Student: The target is a TfoX N-terminal domain-containing protein from an unclassified Rhodococcus: MAYDELLADRVRDILTDQESLREHKMFGGLAFLVRDKMVVCVGTGSRALLVRVDGVREPEYLQREGAHHAVMGRDRSMGEGWITVDADALANDTALEFWVAAALAYNASRAG

The starting nanobody, numbered sequentially like the target, is: EVQLVESGGGLVQPGGSLRLSCAASGRTSRPRASAWFRQAPGQEREFVAGILWIIDLTLYADSVRGRFTNSRDNSKNTLYLQMNSLRAEDTAVYYCAASVTSDWLTVEDVDLYNYWGQGTLVTVSS

Predicted structure:
């Protein structure tokens, strides 16, 4: 069991003002949910952050440092709009804030 | 107390389509993870498609990606598997599975699921 607790604290700080913020522990990560929908999941290792974004904008997001189309296991695609971000690319608070904001924008567009 | 009931199996020609349903009741009406597995004669049970509900993540086995679509009607507590472009190798008994107490980032692990339906037979006859 584990996720990067320091990264999780940083994410929690960014999300502190969101209504209906919930944290959900999963095997291998800590998911953060706003209005019962995931925004990001903090994991372990080099691909430290899983981000749920608008799939239409995925090609744009993949141009950023450390961004990869998300896969599960060996190479099973998680689908459009799922991106992982390398831990090295998240050392900068501005970069982390960007990804969390991108996830929140998609989350807001899904609000009913 | 716990029921998963599959339906929609049958005989279909190659290239055809079928829609499987899995009606959930009791504890399985709010699962953490759901999946479809299949088992052909003489083979081990094989992952087909799965959902981690909390994070709304849907995954597919490579052999079915692009042909099968997993979905849910939340108002009916029913999981659907739309199977298009069916092939002879899709012939199997299809099982619906659920986990209500835990979830993993990998949904293909048979051991994640502690509730299983009885299965519905799909035959693709060439």
């Amino acid at each position: 069991m584990a996720y990067d607790e320091l990264l999780a604290d940083r994410v929690r700080d960014i999300l502190t003002d969101q209504e209906s913020l919930r944290e959900h522990k999963m095997f291998g990560g800590l998911a953060f949910l706003v209005r019962d929908k995931m925004v990001v999941c903090v994991g372990t290792g080099s691909r430290a952050l899983l981000v749920r974004v608008d799939g239409v904008r995925e090609p744009e997001y993949l141009q950023r440092e450390g961004a990869h189309h998300a896969v599960m296991g060996r190479d099973r695609s998680m689908g459009e709009g799922w991106i992982t971000v390398d831990a090295d690319a998240l050392a900068n608070d501005t970069a982390l804030e960007f990804w969390v904001a991108a996830a929140l924008a998609y989350n807001a567009s899904r609000a009913g | 107390e716990v029921q998963l009931v599959e339906s929609g199996g049958g005989l279909v020609q190659p290239g055809g389509s079928l829609r499987l349903s899995c009606a959930a009741s009791g504890r399985t009406s709010r699962p953490r993870a759901s999946a479809w597995f299949r088992q052909a004669p003489g083979q081990e049970r094989e992952f087909v498609a799965g959902i981690l509900w909390i994070i709304d993540l849907t995954l597919y086995a490579d052999s079915v990606r692009g042909r099968f679509t997993n979905s849910r009607d939340n108002s009916k507590n029913t999981l659907y598997l739309q199977m298009n472009s069916l092939r002879a190798e899709d012939t199997a008994v299809y099982y619906c599975a659920a986990s209500v107490t835990s979830d993993w980032l990998t949904v293909e692990d048979v051991d994640l699921y502690n509730y299983w339906g009885q299965g519905t037979l799909v035959t693709v006859s060439s």

Tutor: Every structure and binding outcome here is a computational prediction, and none comes from an assay.

Student: The first mutant has T101D and E108D, in CDR3. Thr101 has no lasting contact, and Glu108 forms a salt bridge with target Arg76. What happens?

Tutor: Computed binding goes up, making this the reference, the best design so far and the base for further mutations. Asp108 keeps the bridge and also packs against Arg76, while Asp101 stays unengaged. The shorter acid may fit more snugly.

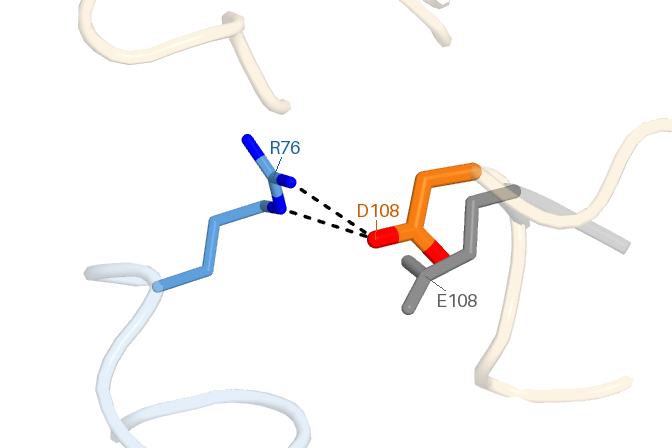
E108D beside target Arg76, with the old side chain gray, the new one orange and the target blue. Only one of the repeated predictions is pictured each time, with dashes for its possible hydrogen bonds; only those that persist from model to model count as bonds in the text.

Student: What about I55V, D56Y and L59R, in CDR2? On the target, Ile55 touches Met26, Met38 and Trp82, Asp56 pairs with Arg110, and Leu59 meets Met72 and Arg76.

Tutor: They are predicted to impair binding severely. No reliable pose emerges, but losing an acid and adding a positive charge near target arginines could both hurt.

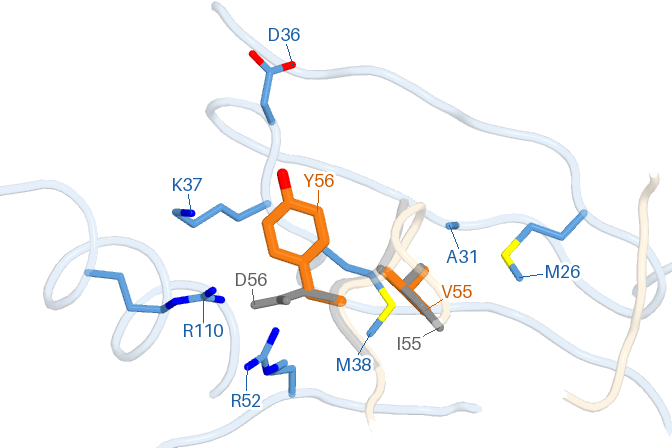
I55V and D56Y, overlaid on the reference pose, near target Met26, Met38 and Arg110.

Student: And D56E with T106Y? Asp56 bridges to target Arg110, and CDR3's Thr106 grazes target Met72.

Tutor: This mutant is predicted to bind more tightly and becomes the reference. Glu56 reaches both Lys37 and Arg110 on the target, probably through its extra length, and Tyr106 packs against Met72. Either could help.

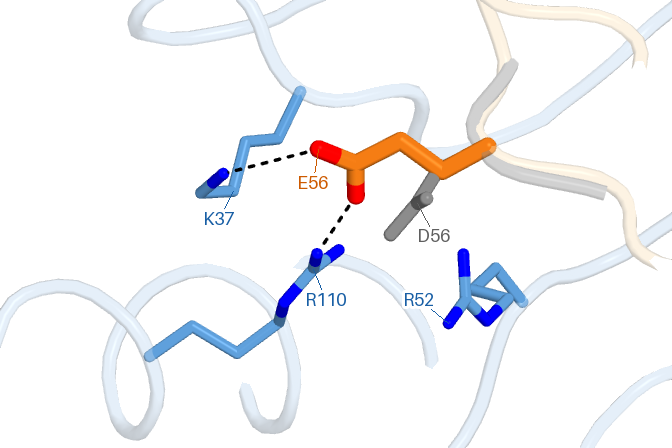
D56E with target Lys37, Arg52 and Arg110.

Student: Next come L57A in CDR2 and W104S, L105E and D109E in CDR3. Leu57 contacts target Met78 and Trp82, Trp104 target Phe27, and Leu105 target Met26. Asp109 has no stable partner.

Tutor: The calculation favors them, and all are kept. Ala57 still touches Trp82, while Ser104 only brushes Phe27. Glu105 lies against target Phe27 and Met72 and makes a backbone hydrogen bond with Gly73, and Glu109 forms a salt bridge with target Arg74. These gains may outweigh the hydrogen bonds that binder Asp103 loses.

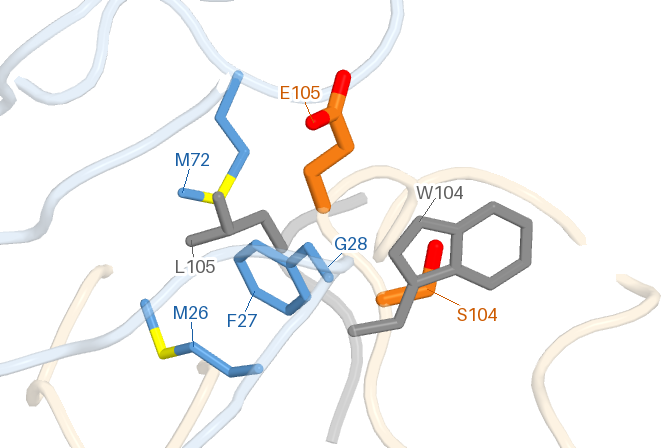
L105E and W104S near target Met26, Phe27 and Met72.

Student: How do I55L, A57M, L59T and Y106K fare? Ile55, Ala57 and Leu59 cover the target's methionines and Trp82, and Tyr106 now rests on its Gly73.

Tutor: The mutant is far less likely to bind, by the model. It cannot be placed with confidence, so a poorer fit to that hydrophobic patch is only a guess.

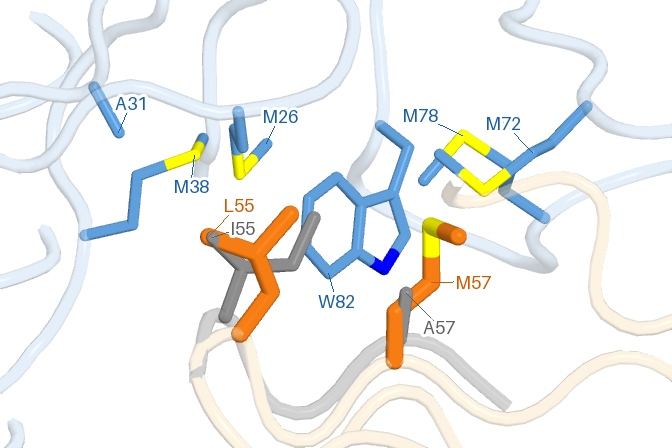
I55L and A57M, overlaid on the reference pose, near target Met38, Met78 and Trp82.

Student: What of E105L and Y106H? Glu105 touches target Phe27 and Met72, and both old residues contact target Gly73.

Tutor: Computed binding is about the same, so the reference stays. Leu105 packs against target Met26, Gly28 and Met72, its backbone bond shifting to Phe27, which His106 also touches. One set of contacts seems to substitute for another.

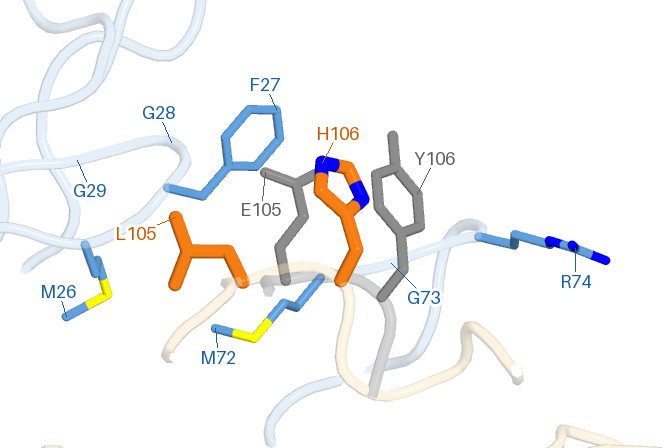
E105L and Y106H near target Met26, Phe27, Met72 and Gly73.

Student: And P31I, A57L and L112T? Ala57 touches target Trp82, while Pro31 in CDR1 and Leu112 in CDR3 lack steady contacts.

Tutor: This one is predicted to bind more weakly. Leu57 adds target Met72 and Met78, but binder Leu59 loses Met72 and binder Glu105 loses its backbone bond. Bulk at 57 may displace its neighbors, though the other mutations could matter.

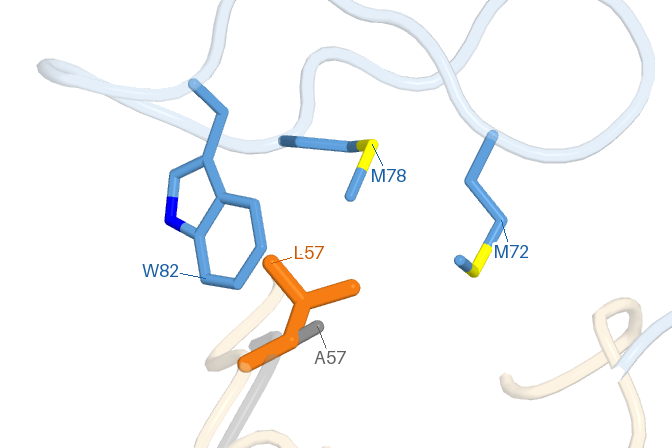
A57L with target Met72, Met78 and Trp82.

Student: What do I54Y and E105W do? Ile54, in CDR2, sits against target His24 and Leu33, and Glu105 against target Phe27, Met72 and Gly73.

Tutor: Computed binding drops sharply. Tyr54 adds a hydrogen bond to target Arg22, and Trp105 reaches as far as target Cys41 and Leu50. Yet binder Leu52 loses Phe27 and Ile55 loses target Trp82, so the big rings may disturb existing packing.

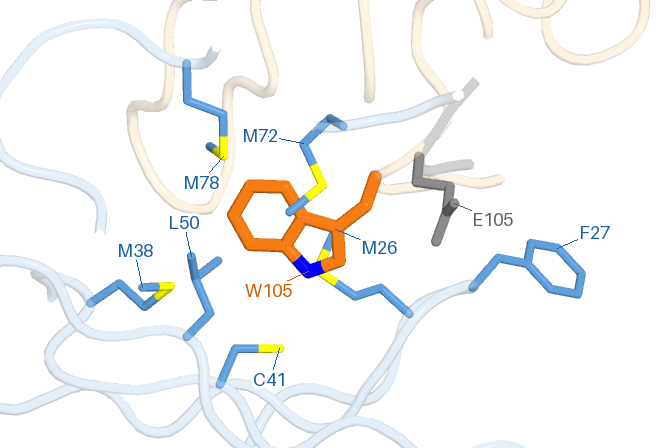
E105W among target Met26, Cys41, Leu50, Met72 and Met78.

Student: Then L52F, I55S, L59A and E105D? Leu52, in CDR2, shares target Phe27 and Met72 with Glu105, while Ile55 and Leu59 cover the methionine patch.

Tutor: The calculation strongly disfavors them and gives no dependable pose. Serine and alanine plausibly leave too little hydrophobic surface to bury.

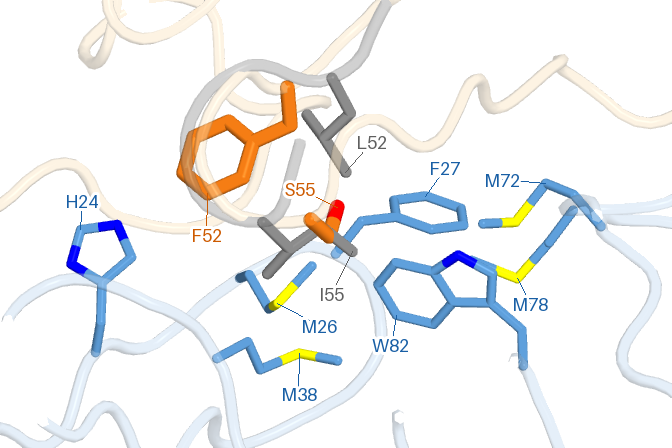
I55S and L52F near target Met26, Phe27, Met38 and Trp82.

Student: How about Y106N and D108G? Both old residues touch target Gly73, and Asp108 also bonds to the target's Arg74 backbone and Arg76 side chain.

Tutor: Predicted binding is much weaker, and the pose is uncertain. Glycine cannot supply those side-chain bonds and may loosen the loop, though losing the tyrosine could contribute.

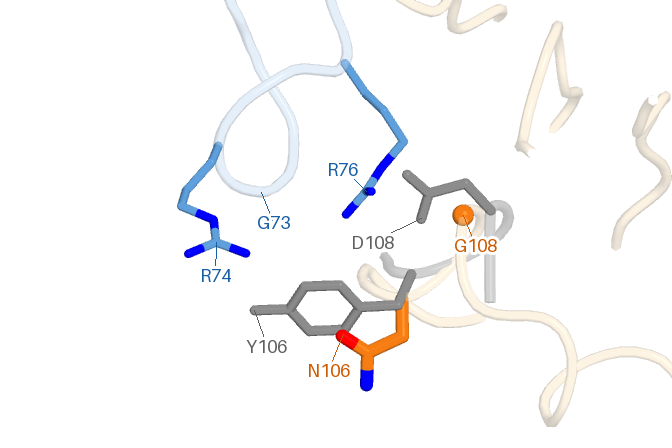
D108G and Y106N with target Gly73, Arg74 and Arg76.

Student: And L52F, A57E and S104R? Leu52 contacts target Phe27 and Met72, Ala57 meets target Trp82, and Ser104 skims Phe27.

Tutor: Binding is far less likely, by the model, with no trustworthy structure to explain why. Crowding at 52 or a charge beside Trp82 might be responsible.

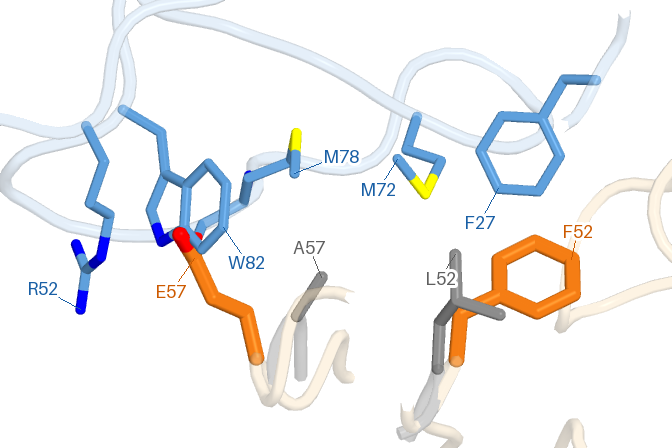
A57E and L52F, overlaid on the reference pose, near target Phe27, Met72 and Trp82.

Student: What about L59F with S104G? Leu59 lies against target Met72 and Arg76, and Ser104 hardly reaches target Phe27.

Tutor: Computed binding falls steeply. Phe59 adds target Met78, but binder Asp108 loses its hold on target Gly73 and Arg74. The ring may shift the interface, or glycine may make CDR3 too flexible.

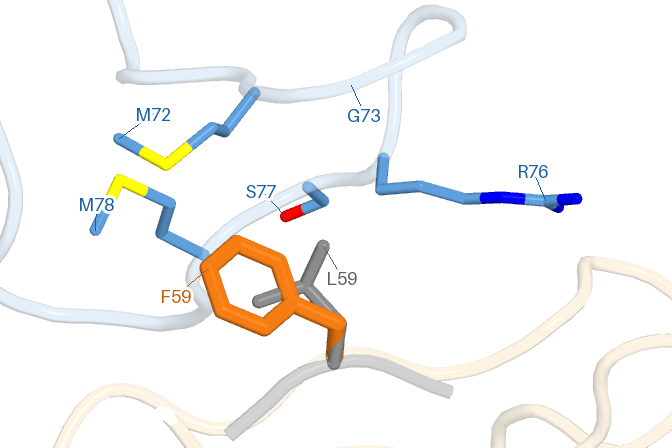
L59F with target Met72, Arg76 and Met78.

Student: And L59N with E105K? Both old residues touch target Met72, among their other contacts.

Tutor: The pair is predicted to impair binding greatly, leaving no convincing pose. Asparagine may be too polar for Met72, and lysine may be repelled by the target's arginines.

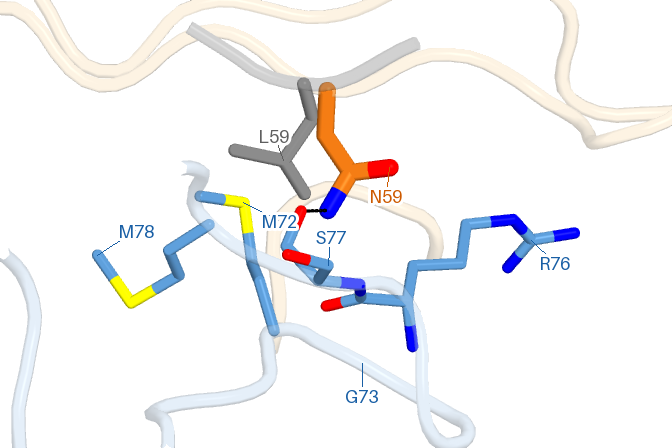
L59N with target Met72, Arg76 and Met78.

Student: Next are R32F, L52V and V110A, one in each CDR. Only Leu52 has steady contacts, with target Phe27 and Met72.

Tutor: They are predicted to improve binding and join the reference. Phe32 and Val52 both pack against Phe27, while Ala110 stays unengaged. An aromatic partner for Phe27 is an appealing explanation, but no mutant isolates it.

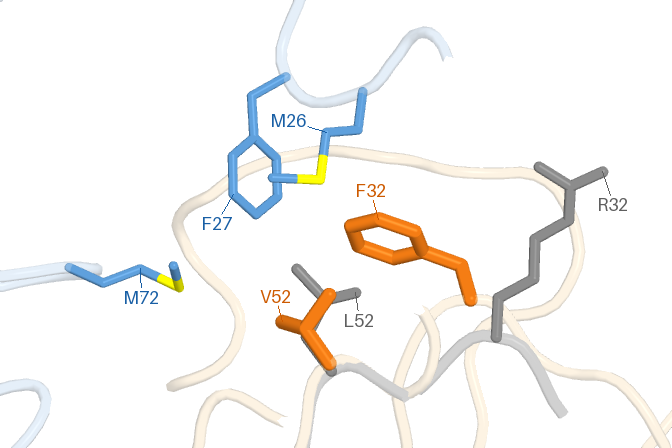
L52V and R32F with target Met26, Phe27 and Met72.

Student: What follows from I55V, E56S and Y106F? Ile55 touches target Met26, Met38 and Trp82, Glu56 pairs with target Lys37 and Arg110, and Tyr106 covers target Gly73.

Tutor: The mutant is predicted to bind far more weakly. Val55 keeps the same partners, but Ser56 loses both salt bridges and Phe106 scarcely meets Gly73. The missing charge is a likely contributor.

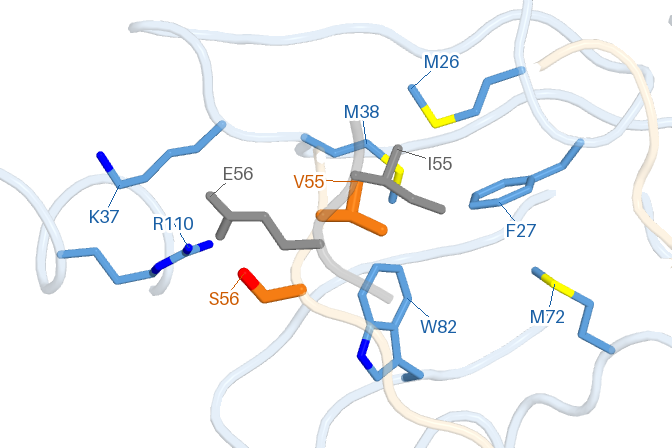
I55V and E56S near target Lys37, Met38, Trp82 and Arg110.

Student: And A33T with I54L? Binder Ala33, in CDR1, has no regular contact, and Ile54 touches target His24 and Leu33.

Tutor: Computed binding rises, and both carry forward. Leu54 keeps those partners and adds target Met26, which binder Phe32 now touches too. Leucine's branching may suit the site, while any effect of Thr33 appears indirect.

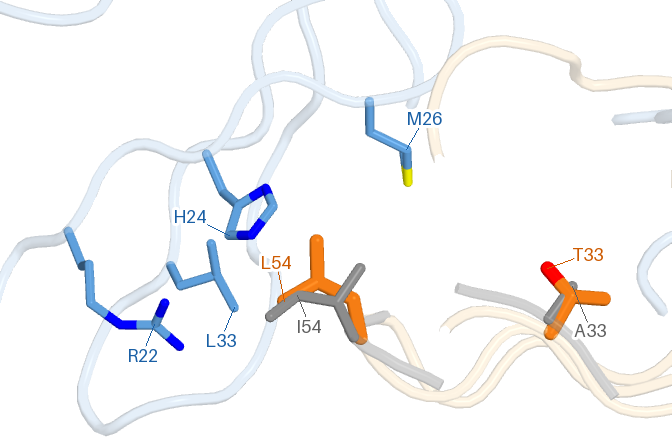
I54L and A33T with target His24, Met26 and Leu33.

Student: How about L54F, I55M and S104N? Leu54 and Ile55 flank target Met26, and Ser104 brushes target Phe27.

Tutor: They are heavily disfavored by the calculation. Phe54 adds target Ala31 and Met55 adds target Phe27 and Met78, while Asn104 stays marginal and binder framework residue Phe47 loses target Arg76. The contacts do not readily explain so large a drop.

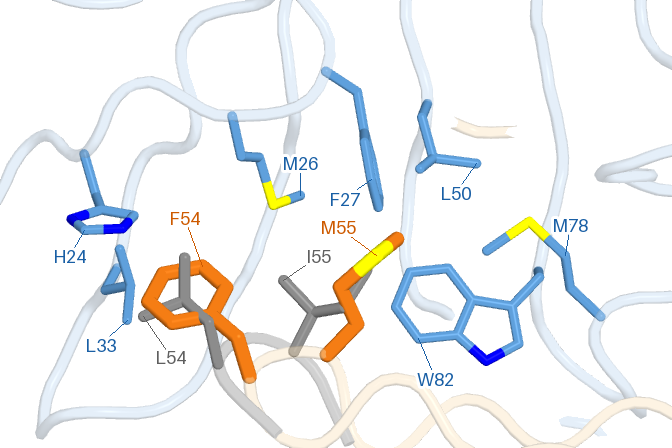
I55M and L54F near target His24, Met26, Phe27 and Trp82.

Student: And L54R, E56P and V107D? Leu54 meets target His24, Met26 and Leu33, Glu56 holds its salt bridges, and CDR3's Val107 grazes target Phe27 and Met72.

Tutor: Computed binding goes far down, with no credible pose. Arginine presumably suits that largely hydrophobic site poorly, and proline cannot form salt bridges.

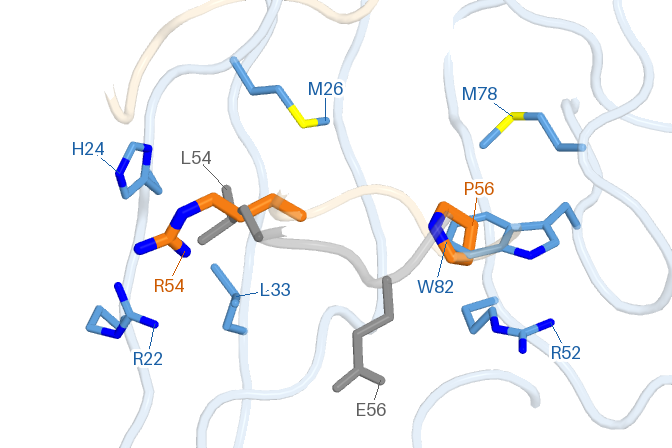
L54R and E56P, overlaid on the reference pose, near target His24, Met26 and Leu33.

Student: Which design is best overall?

Tutor: The reference carrying R32F, A33T, L52V, I54L, D56E, L57A, T101D, W104S, L105E, T106Y, E108D, D109E and V110A is predicted to bind far more tightly than the start, in a confident pose: EVQLVESGGGLVQPGGSLRLSCAASGRTSRPFTSAWFRQAPGQEREFVAGIVWLIEATLYADSVRGRFTNSRDNSKNTLYLQMNSLRAEDTAVYYCAASVDSDSEYVDEADLYNYWGQGTLVTVSS

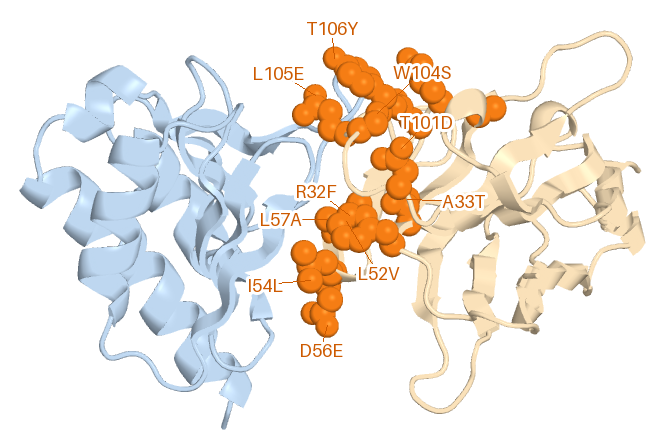
The final complex, with the target pale blue, the binder pale orange and the mutated side chains as orange spheres.

Student: So what does this target want from a binder?

Tutor: The predictions favor a closely fitted hydrophobic center. Binder Phe32 and Val52 meet target Phe27, while binder Leu54, Ile55, a small Ala57 and Leu59 cover the patch around target Met26, Met38, Met72 and Trp82.

Around it they favor acids: Glu56 for target Lys37 and Arg110, Asp108 for target Arg76, and Glu109 for target Arg74. Binder Ser102 and Glu105 supply backbone hydrogen bonds, with leucine also plausible at 105, and Tyr106 lies over the target's Gly73 loop.

They disfavor mutants that remove the acid at 56 or 108, replace Ile55 or Leu59, enlarge Ala57, or put aromatic rings at 52, 54 or 105. Those mutations all come in combinations, so individual blame is uncertain, but extra bulk and extra contacts alone do not ensure better predicted binding.